Client: My target is a DMP19 family protein from Methylomicrobium lacus: MADLIDTTVDKLIRRGFDPMRSPFAHKVAVMLVTAQGIIDNGGFEYLFGNPFHQETRLEDFIAVYEAVGAAKSAEAFQVALTRWREGLSDFESLDAVLWANSEANYKKLDEYIVNHESEYV

The starting nanobody is: EVQLVESGGGLVRAGGSLRLSCAASLRSPSLIILRMGWFRQDPGKEREFVAAIRSSRGSTSYPDSVKGRFTISKDNARNAVYLQMNNLKPEDTAVYYCAVLVLDGGPFALYDYWGQGTQVTVSS

Predicted structure:
């Protein structure tokens, strides 16, 4: 029944996930699923328009993609964040990178969770 | 907010087939569907798990009672899930509920949403 990623994220959220104070491994699971899910739904425009809590550091999203080895996605995210901070809103080519790599990124997250099992007890 | 639209139930003879559909409408870009699935329940009994699929990765799960007869599939573009039910038996008679587990990425919160249910009746 249980998908490892879904089970892990559910547990971390119910325990009180905090994007500023939670352990980095917890950020990897929760924040990657959050960003990938939002981007899958409507691209970087949706992500940057999301009313995240003011304490959420957008750079952490990049860090979590880097942590699982999703280099192409992390690079696209960095370019998108830079564009957004400059007031630009052309994300289509960057969205395409995240969309094309969505399944691979979830697979990499699954592998990360398995390899860091003690962080998720 | 999430709205669920279920369809496909009905009356069928034993050995027949039905296909259930469930589509989710998301009202905010911060809502992420983690999993969609089906449960069933007869009046006065506990709700029974039937099938689930992870929206992004597509992994599926089934209990032994339906394995090999029921197949869950998804359409991510429509946020929809389908349950193909083959070789139906009278004991499959129940109200079938679509269930969706949603993460709200804004406050990092989890929500369970349930459909209204659709009746499946299998006559011998």
């Amino acid at each position: 029944m249980a998908d490892l990623i879904d089970t892990t994220v559910d547990k971390l959220i119910r325990r009180g996930f905090d994007p500023m104070r939670s352990p980095f491994a917890h950020k990897v699971a929760v924040m990657l699923v959050t960003a990938q899910g939002i981007i899958d739904n409507g691209g970087f425009e949706y992500l940057f328009g999301n009313p995240f809590h003011q304490e959420t550091r957008l750079e952490d999203f990049i860090a979590v993609y880097e942590a699982v080895g999703a280099a192409k996605s992390a690079e696209a995210f960095q370019v998108a964040l830079t564009r957004w901070r400059e007031g630009l809103s052309d994300f289509e080519s960057l969205d395409a990178v995240l969309w094309a790599n969505s399944e691979a990124n979830y697979k990499k997250l699954d592998e990360y969770i398995v390899n860091h099992e003690s962080e998720y007890v | 907010e999430v709205q669920l639209v279920e369809s496909g139930g009905g009356l069928v003879r034993a050995g027949g087939s039905l296909r259930l559909s469930c589509a989710a409408s998301l009202r905010s870009p911060s809502l992420i569907i983690l999993r969609m699935g089906w449960f069933r329940q007869d009046p006065g009994k506990e709700r029974e798990f039937v099938a689930a699929i992870r929206s992004s990765r597509g992994s599926t799960s089934y209990p032994d009672s339906v394995k090999g007869r029921f197949t869950i599939s998804k359409d991510n573009a429509r946020n929809a899930v389908y349950l193909q039910m083959n070789n139906l038996k009278p004991e499959d008679t129940a109200v079938y509920y679509c269930a969706v587990l949603v993460l709200d990425g804004g406050p990092f919160a989890l929500y369970d949403y349930w459909g209204q249910g659709t009746q499946v009746t299998v006559s011998s």

Numbering runs sequentially along each chain. How does the binder sit?

Consultant: All structures and binding outcomes here are computed predictions, not measurements. In CDR1, Ile32 rests against the target's Thr34, Gly37 and Ile38. In CDR2, Arg54 and Arg57 form salt bridges with target Asp3 and Asp110. In CDR3, Phe108 lies against target Phe17, Pro19, Val30 and Thr34. Each trial mutates the incumbent, the best binder so far.

Client: Would isoleucine in place of Phe108, with phenylalanine in place of Ala109, bind better or worse?

Consultant: Worse, by prediction. The variant cannot be placed reliably. Losing the ring beside target Phe17 and Pro19 may matter, but so may added bulk near Ile13.

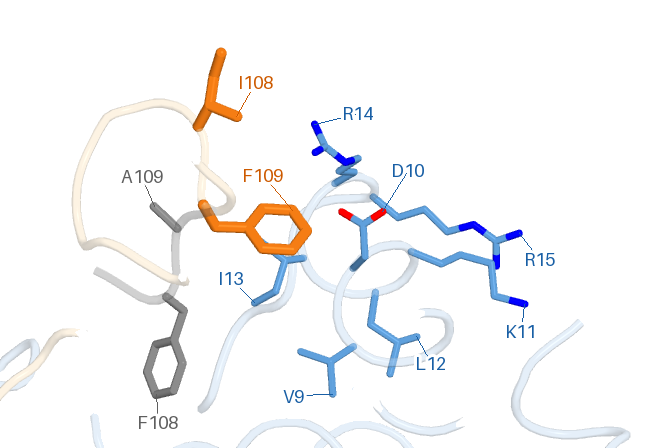
Ile108 and Phe109, laid onto the earlier pose near target Ile13 and Arg14, with old side chains gray, new ones orange and target residues blue. Only one of the repeated predictions is pictured each time, with dashes for its possible hydrogen bonds; the text follows the consensus of the predictions, so the two can differ.

Client: Should I expect valine in place of Gly106 to leave binding intact, or change it?

Consultant: Expect a change for the worse. Glycine grazes the target loop from Asn50 to His53, while valine leaves the pose uncertain. A branched side chain may fit this turn poorly.

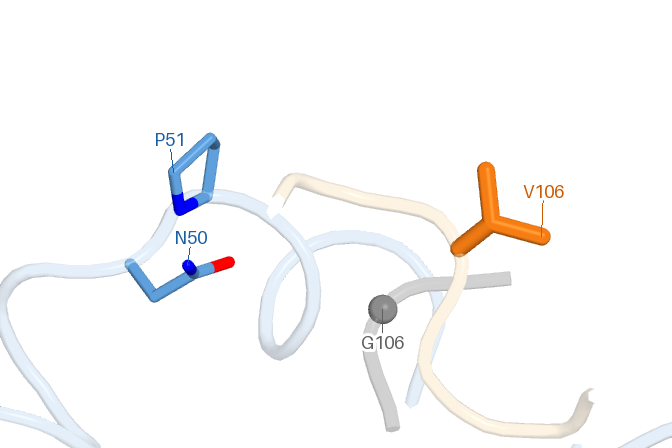
Valine in place of Gly106, with target Asn50 and Pro51.

Client: Would you expect valine in place of Ile32, plus leucine in place of Phe108, to help engagement?

Consultant: No, they should hinder it, in the model. Both shrink hydrophobic side chains that touch the target, but without a dependable pose neither can be singled out.

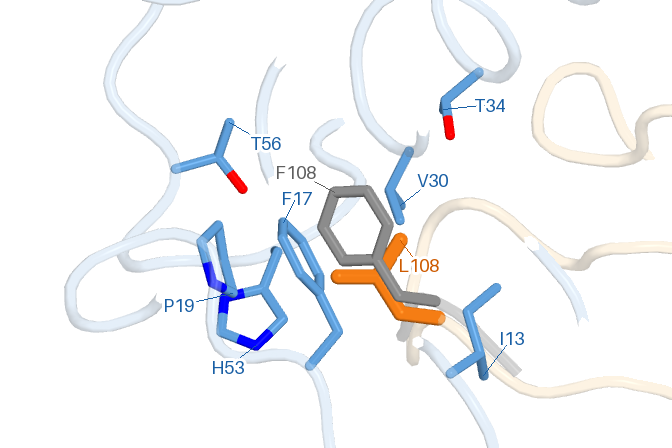
Leucine in place of Phe108, with target Phe17, Pro19 and Thr34.

Client: What would you anticipate from serine in place of Ala109?

Consultant: Essentially no predicted change, so the incumbent stays. Alanine only brushes target Ile13, and serine finds no lasting partner. The pose shifts, but that light contact seems dispensable.

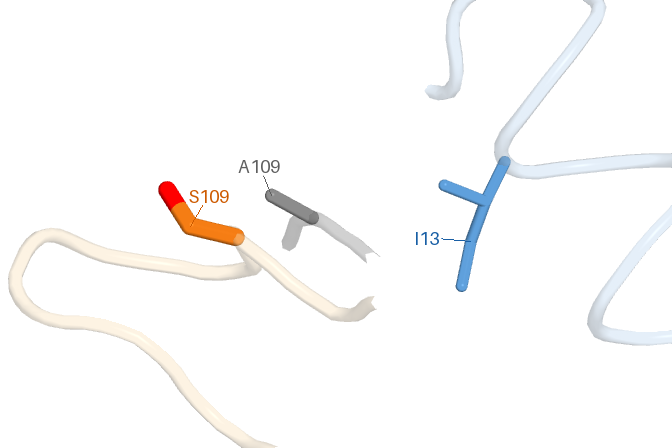
Serine in place of Ala109, with target Ile13.

Client: True or false: isoleucine in place of both Leu31 and Leu103, with serine in place of Phe108, strengthens binding.

Consultant: False; predicted binding weakens, and no trustworthy pose emerges. Originally, Leu31's backbone hydrogen-bonds to target Asn41 and Leu103 meets Thr34. Serine strips away Phe108's hydrophobic surface, a plausible but unisolated cause.

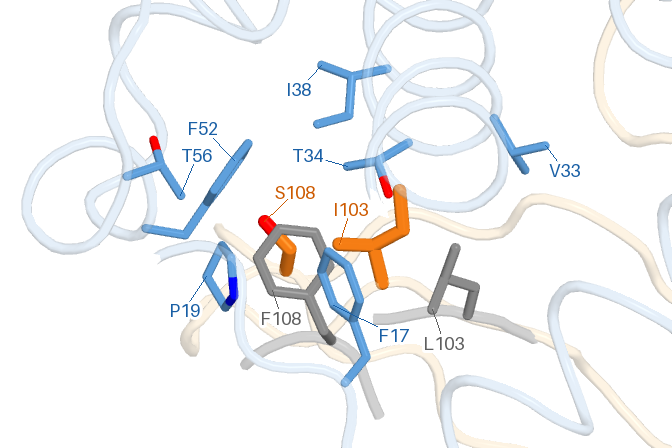
Ser108 and Ile103, with target Phe17, Pro19 and Thr34.

Client: Would phenylalanine in place of Leu103, with tyrosine in place of Gly105, bind better or worse?

Consultant: The prediction is worse, with the placement in doubt. Both original residues lie by target Thr34, and Gly105 also skims Asn50 and Phe52. Two new rings may crowd that space.

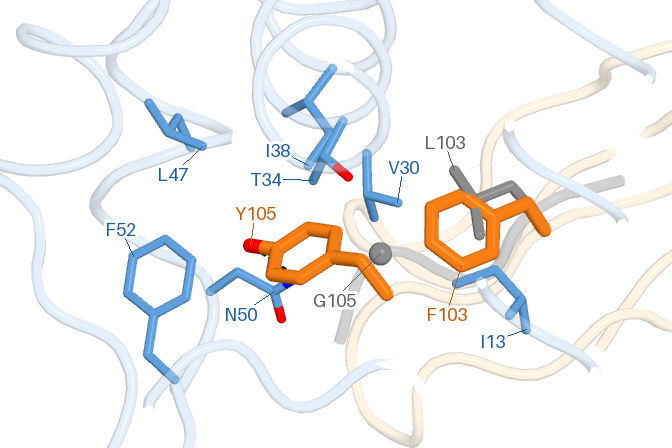
Tyr105 and Phe103, with target Thr34, Asn50 and Phe52.

Client: Should valine in place of Ser61 and methionine in place of Pro107 change binding?

Consultant: They are predicted to leave it intact. Neither original residue holds the target steadily; Val61 merely grazes its Met1, and Met107 finds no partner. The incumbent stays.

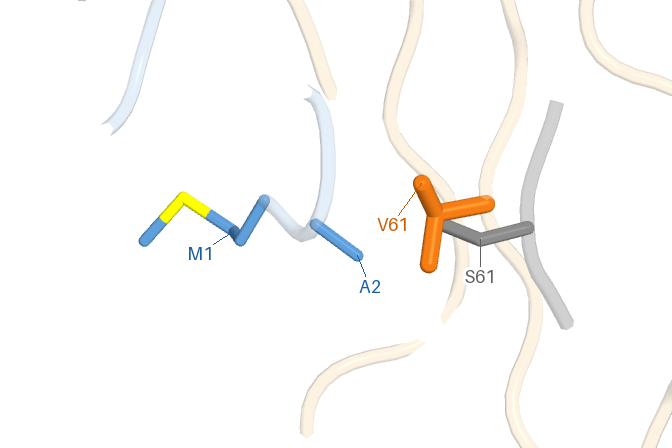
Valine in place of Ser61, with target Met1 and Ala2.

Client: Would tryptophan in place of Ser56, with valine in place of both Ile32 and Pro107, help engagement?

Consultant: Yes, it should help, by prediction, and all three carry forward. Ser56 hydrogen-bonds to target Tyr106; tryptophan trades that bond for broad contact with Asp3, Ile5, Tyr106, Lys107 and Asp110. Val32 keeps target Gly37 and Ile38, while Val107 has no steady contact. The wider coverage may explain the gain, though it isn't isolated.

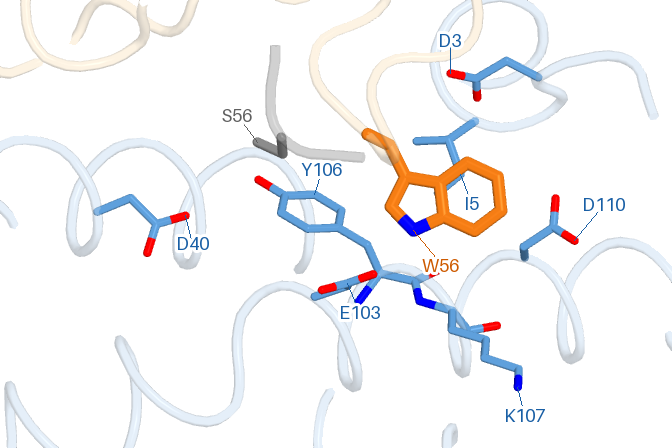
Tryptophan in place of Ser56, with target Ile5, Tyr106 and Lys107.

Client: What would you anticipate from glycine in place of Ser30 and serine in place of Gly106?

Consultant: A large predicted improvement, making this the incumbent. Position 30 only skims target Ile38 and Asn50, before and after. Ser106 turns a glancing contact into a backbone-to-backbone hydrogen bond with target His53. Serine may favor a loop shape that permits this pairing, although Gly30 could contribute.

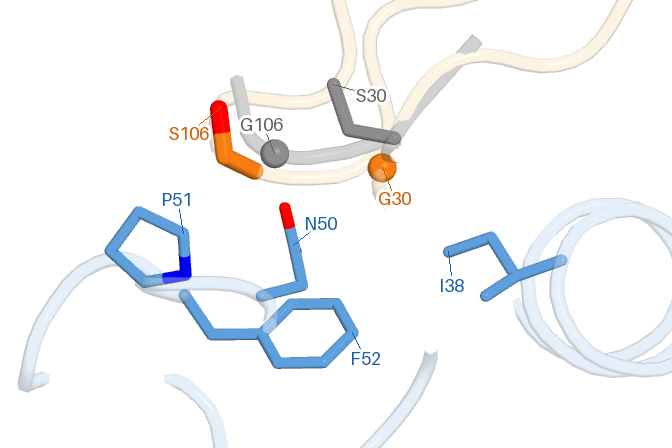
Ser106 and Gly30, with target Ile38, Asn50 and Phe52.

Client: True or false: asparagine in place of Gly30, with tyrosine in place of Leu34, strengthens binding.

Consultant: False; modelled binding gets far weaker. Asn30 keeps the same faint contacts. Where leucine only brushes target Asp6, Val9 and Val33, tyrosine presses against them and hydrogen-bonds to Ile5 and Asp6. But binder Arg35 loses its salt bridge with target Asp10, and Leu110 leaves Arg14. The ring's gains may come at its neighbors' expense.

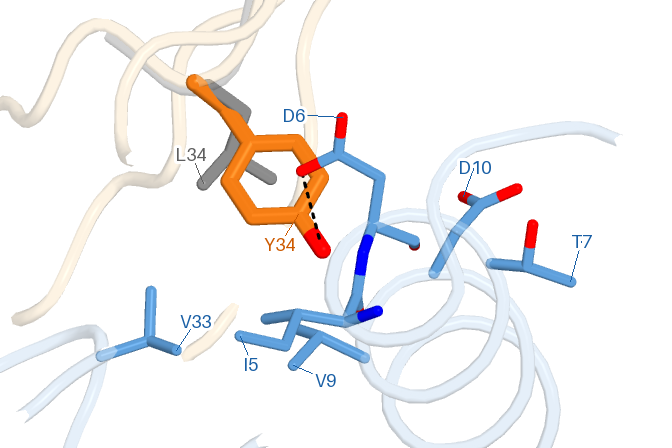
Tyrosine in place of Leu34, with target Asp6, Val9 and Val33.

Client: Would methionine in place of Arg35, threonine in place of Ser59 and aspartate in place of Ser106 bind better or worse?

Consultant: Far worse, in the prediction. Methionine cannot keep the salt bridge with target Asp10, and binder Leu31 loses its bond to Asn41. Asp106 retains the pairing with target His53 and adds contacts at Pro51 and Phe52, while Thr59 still grazes Asp3. The lost bonds probably outweigh the additions.

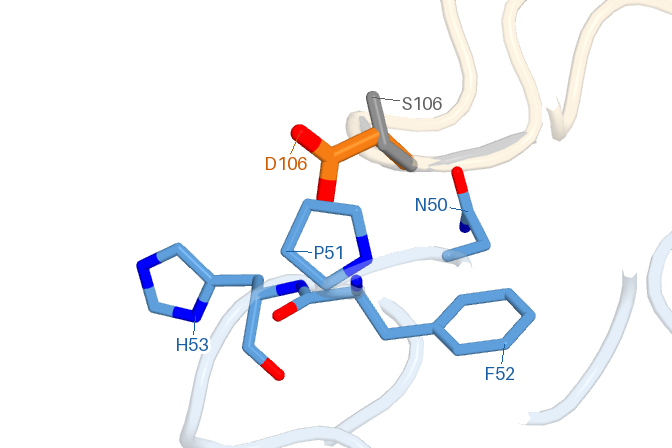
Aspartate in place of Ser106, with target Pro51, Phe52 and His53.

Client: Should lysine in place of Gly30 and glutamate in place of Tyr111 change binding?

Consultant: Yes, for the better by prediction, and both are kept. Lysine reaches much farther than glycine, lying along target Ile38 and Phe52 and hydrogen-bonding to the backbone of Tyr46, Leu47 and Asn50. Its amine suits backbone carbonyls, making it the likelier contributor, since position 111 has no steady contact either way. Binder Pro29 and Val107 also gain contacts, with Asn50 and His53, while Phe108 loses Met31.

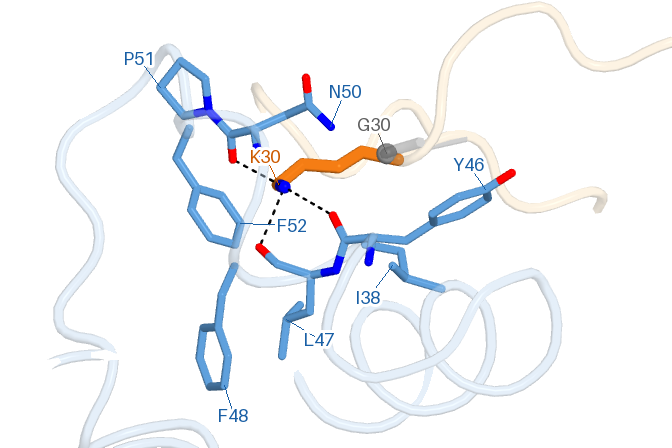
Lysine in place of Gly30, with target Tyr46, Leu47 and Asn50.

Client: Would proline in place of Trp56 help engagement?

Consultant: Yes, it is predicted to help, and becomes the incumbent. Proline keeps target Ile5 and Tyr106 but gives up Lys107 and Asp110. Binder Arg35, Arg57 and Ser59 now settle against target Asp6, Ile5 and Asp3, respectively. A compact, rigid residue may let its neighbors approach more closely.

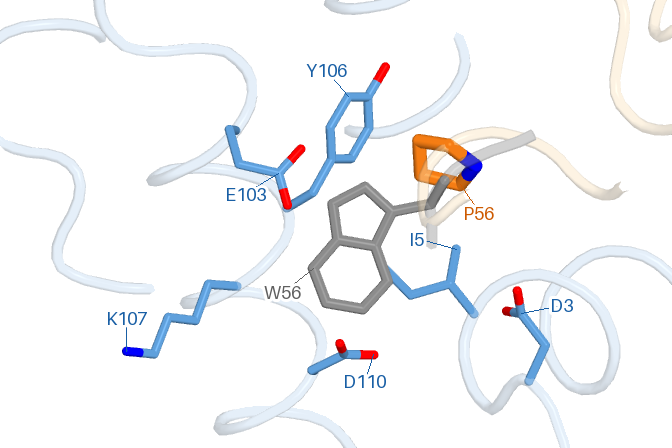
Proline in place of Trp56, with target Ile5 and Tyr106.

Client: What would you anticipate from proline in place of Arg57, valine in place of Ser59 and leucine in place of Ala109?

Consultant: A steep predicted decline. Pro57 loses the salt bridge with target Asp110 and the contact with Ile5. Val59 touches target Asp3 but lacks serine's hydrogen-bonding hydroxyl, and Leu109 still just brushes Ile13. Binder Arg54's bridge with Asp6 also goes. These acidic residues seem to need polar partners.

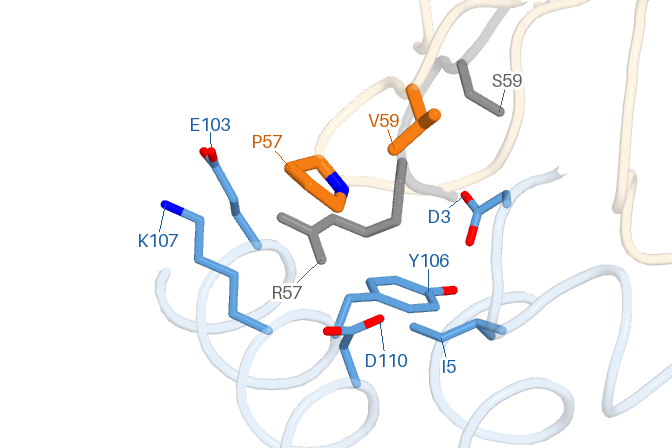
Pro57 and Val59, with target Asp3, Ile5 and Asp110.

Client: True or false: glutamate in place of Arg54, with leucine in place of Pro56, strengthens binding.

Consultant: False; computed binding weakens. Glutamate replaces a salt bridge to target Asp6 with negative charge beside Asp3 and Asp6, and binder Arg35 loses its bridge there too. Leu56 keeps target Tyr106 but swaps Ile5 for Asp6 and Val33. Repulsion is the likeliest explanation.

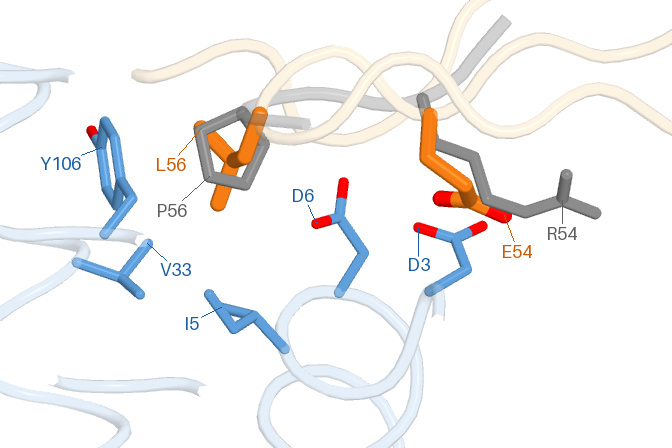
Leu56 and Glu54, with target Asp3, Asp6 and Tyr106.

Client: Would histidine in place of Val107, with methionine in place of Phe108, bind better or worse?

Consultant: Far worse, as modelled. His107 still meets target His53. Met108 keeps target Phe17, Pro19, Thr34 and Phe52 but loses Thr56, and binder Ser59 loosens against Asp3. Such small contact changes don't explain the drop, though a flexible chain may replace a flat ring poorly.

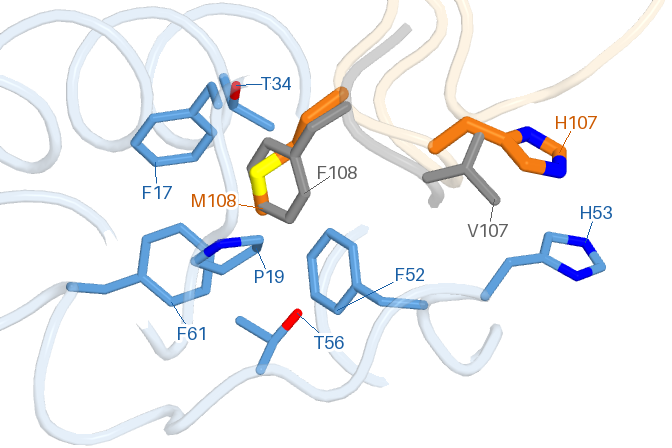
Met108 and His107, with target Phe17, Phe52 and His53.

Client: Which design is best overall?

Consultant: The one carrying Lys30, Val32, Pro56, Ser106, Val107 and Glu111. Its interface is modelled with confidence, and it is predicted to bind far better than the start: EVQLVESGGGLVRAGGSLRLSCAASLRSPKLVILRMGWFRQDPGKEREFVAAIRSPRGSTSYPDSVKGRFTISKDNARNAVYLQMNNLKPEDTAVYYCAVLVLDGSVFALEDYWGQGTQVTVSS

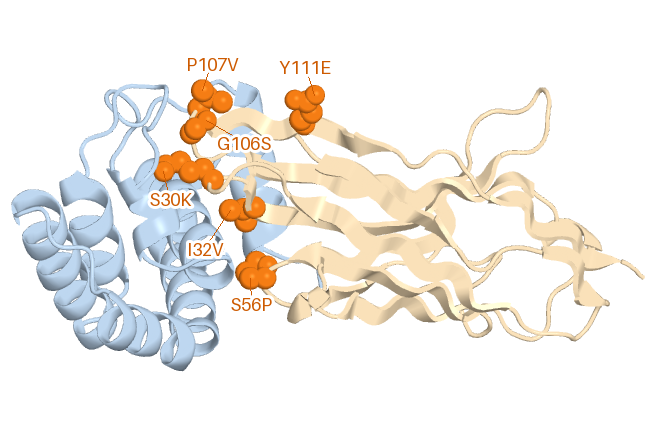
The final complex, target pale blue and binder pale orange, with side chains that differ from the start as orange spheres.

Client: So what does this target want from a binder?

Consultant: The predictions favor positive or polar partners for its acidic residues: binder Arg35 and Arg54 at Asp6 and Asp10, Arg57 at Asp110, and Ser59 at Asp3. At binder position 56, compact proline beats tryptophan against target Ile5 and Tyr106.

They also favor bonds to the target's backbone, from a long Lys30 reaching Tyr46, Leu47 and Asn50, and a small Ser106 pairing with His53. Hydrophobic contact comes from binder Val32, Leu103, Leu110 and Phe108, whose ring meets target Phe17, Pro19 and Phe52.

They disfavor valine at binder position 106 and, on evidence from combined mutations only, replacing Phe108, negative charge at 54, and rings at 34, 103 or 105. Avoid adding contacts at the cost of existing salt bridges.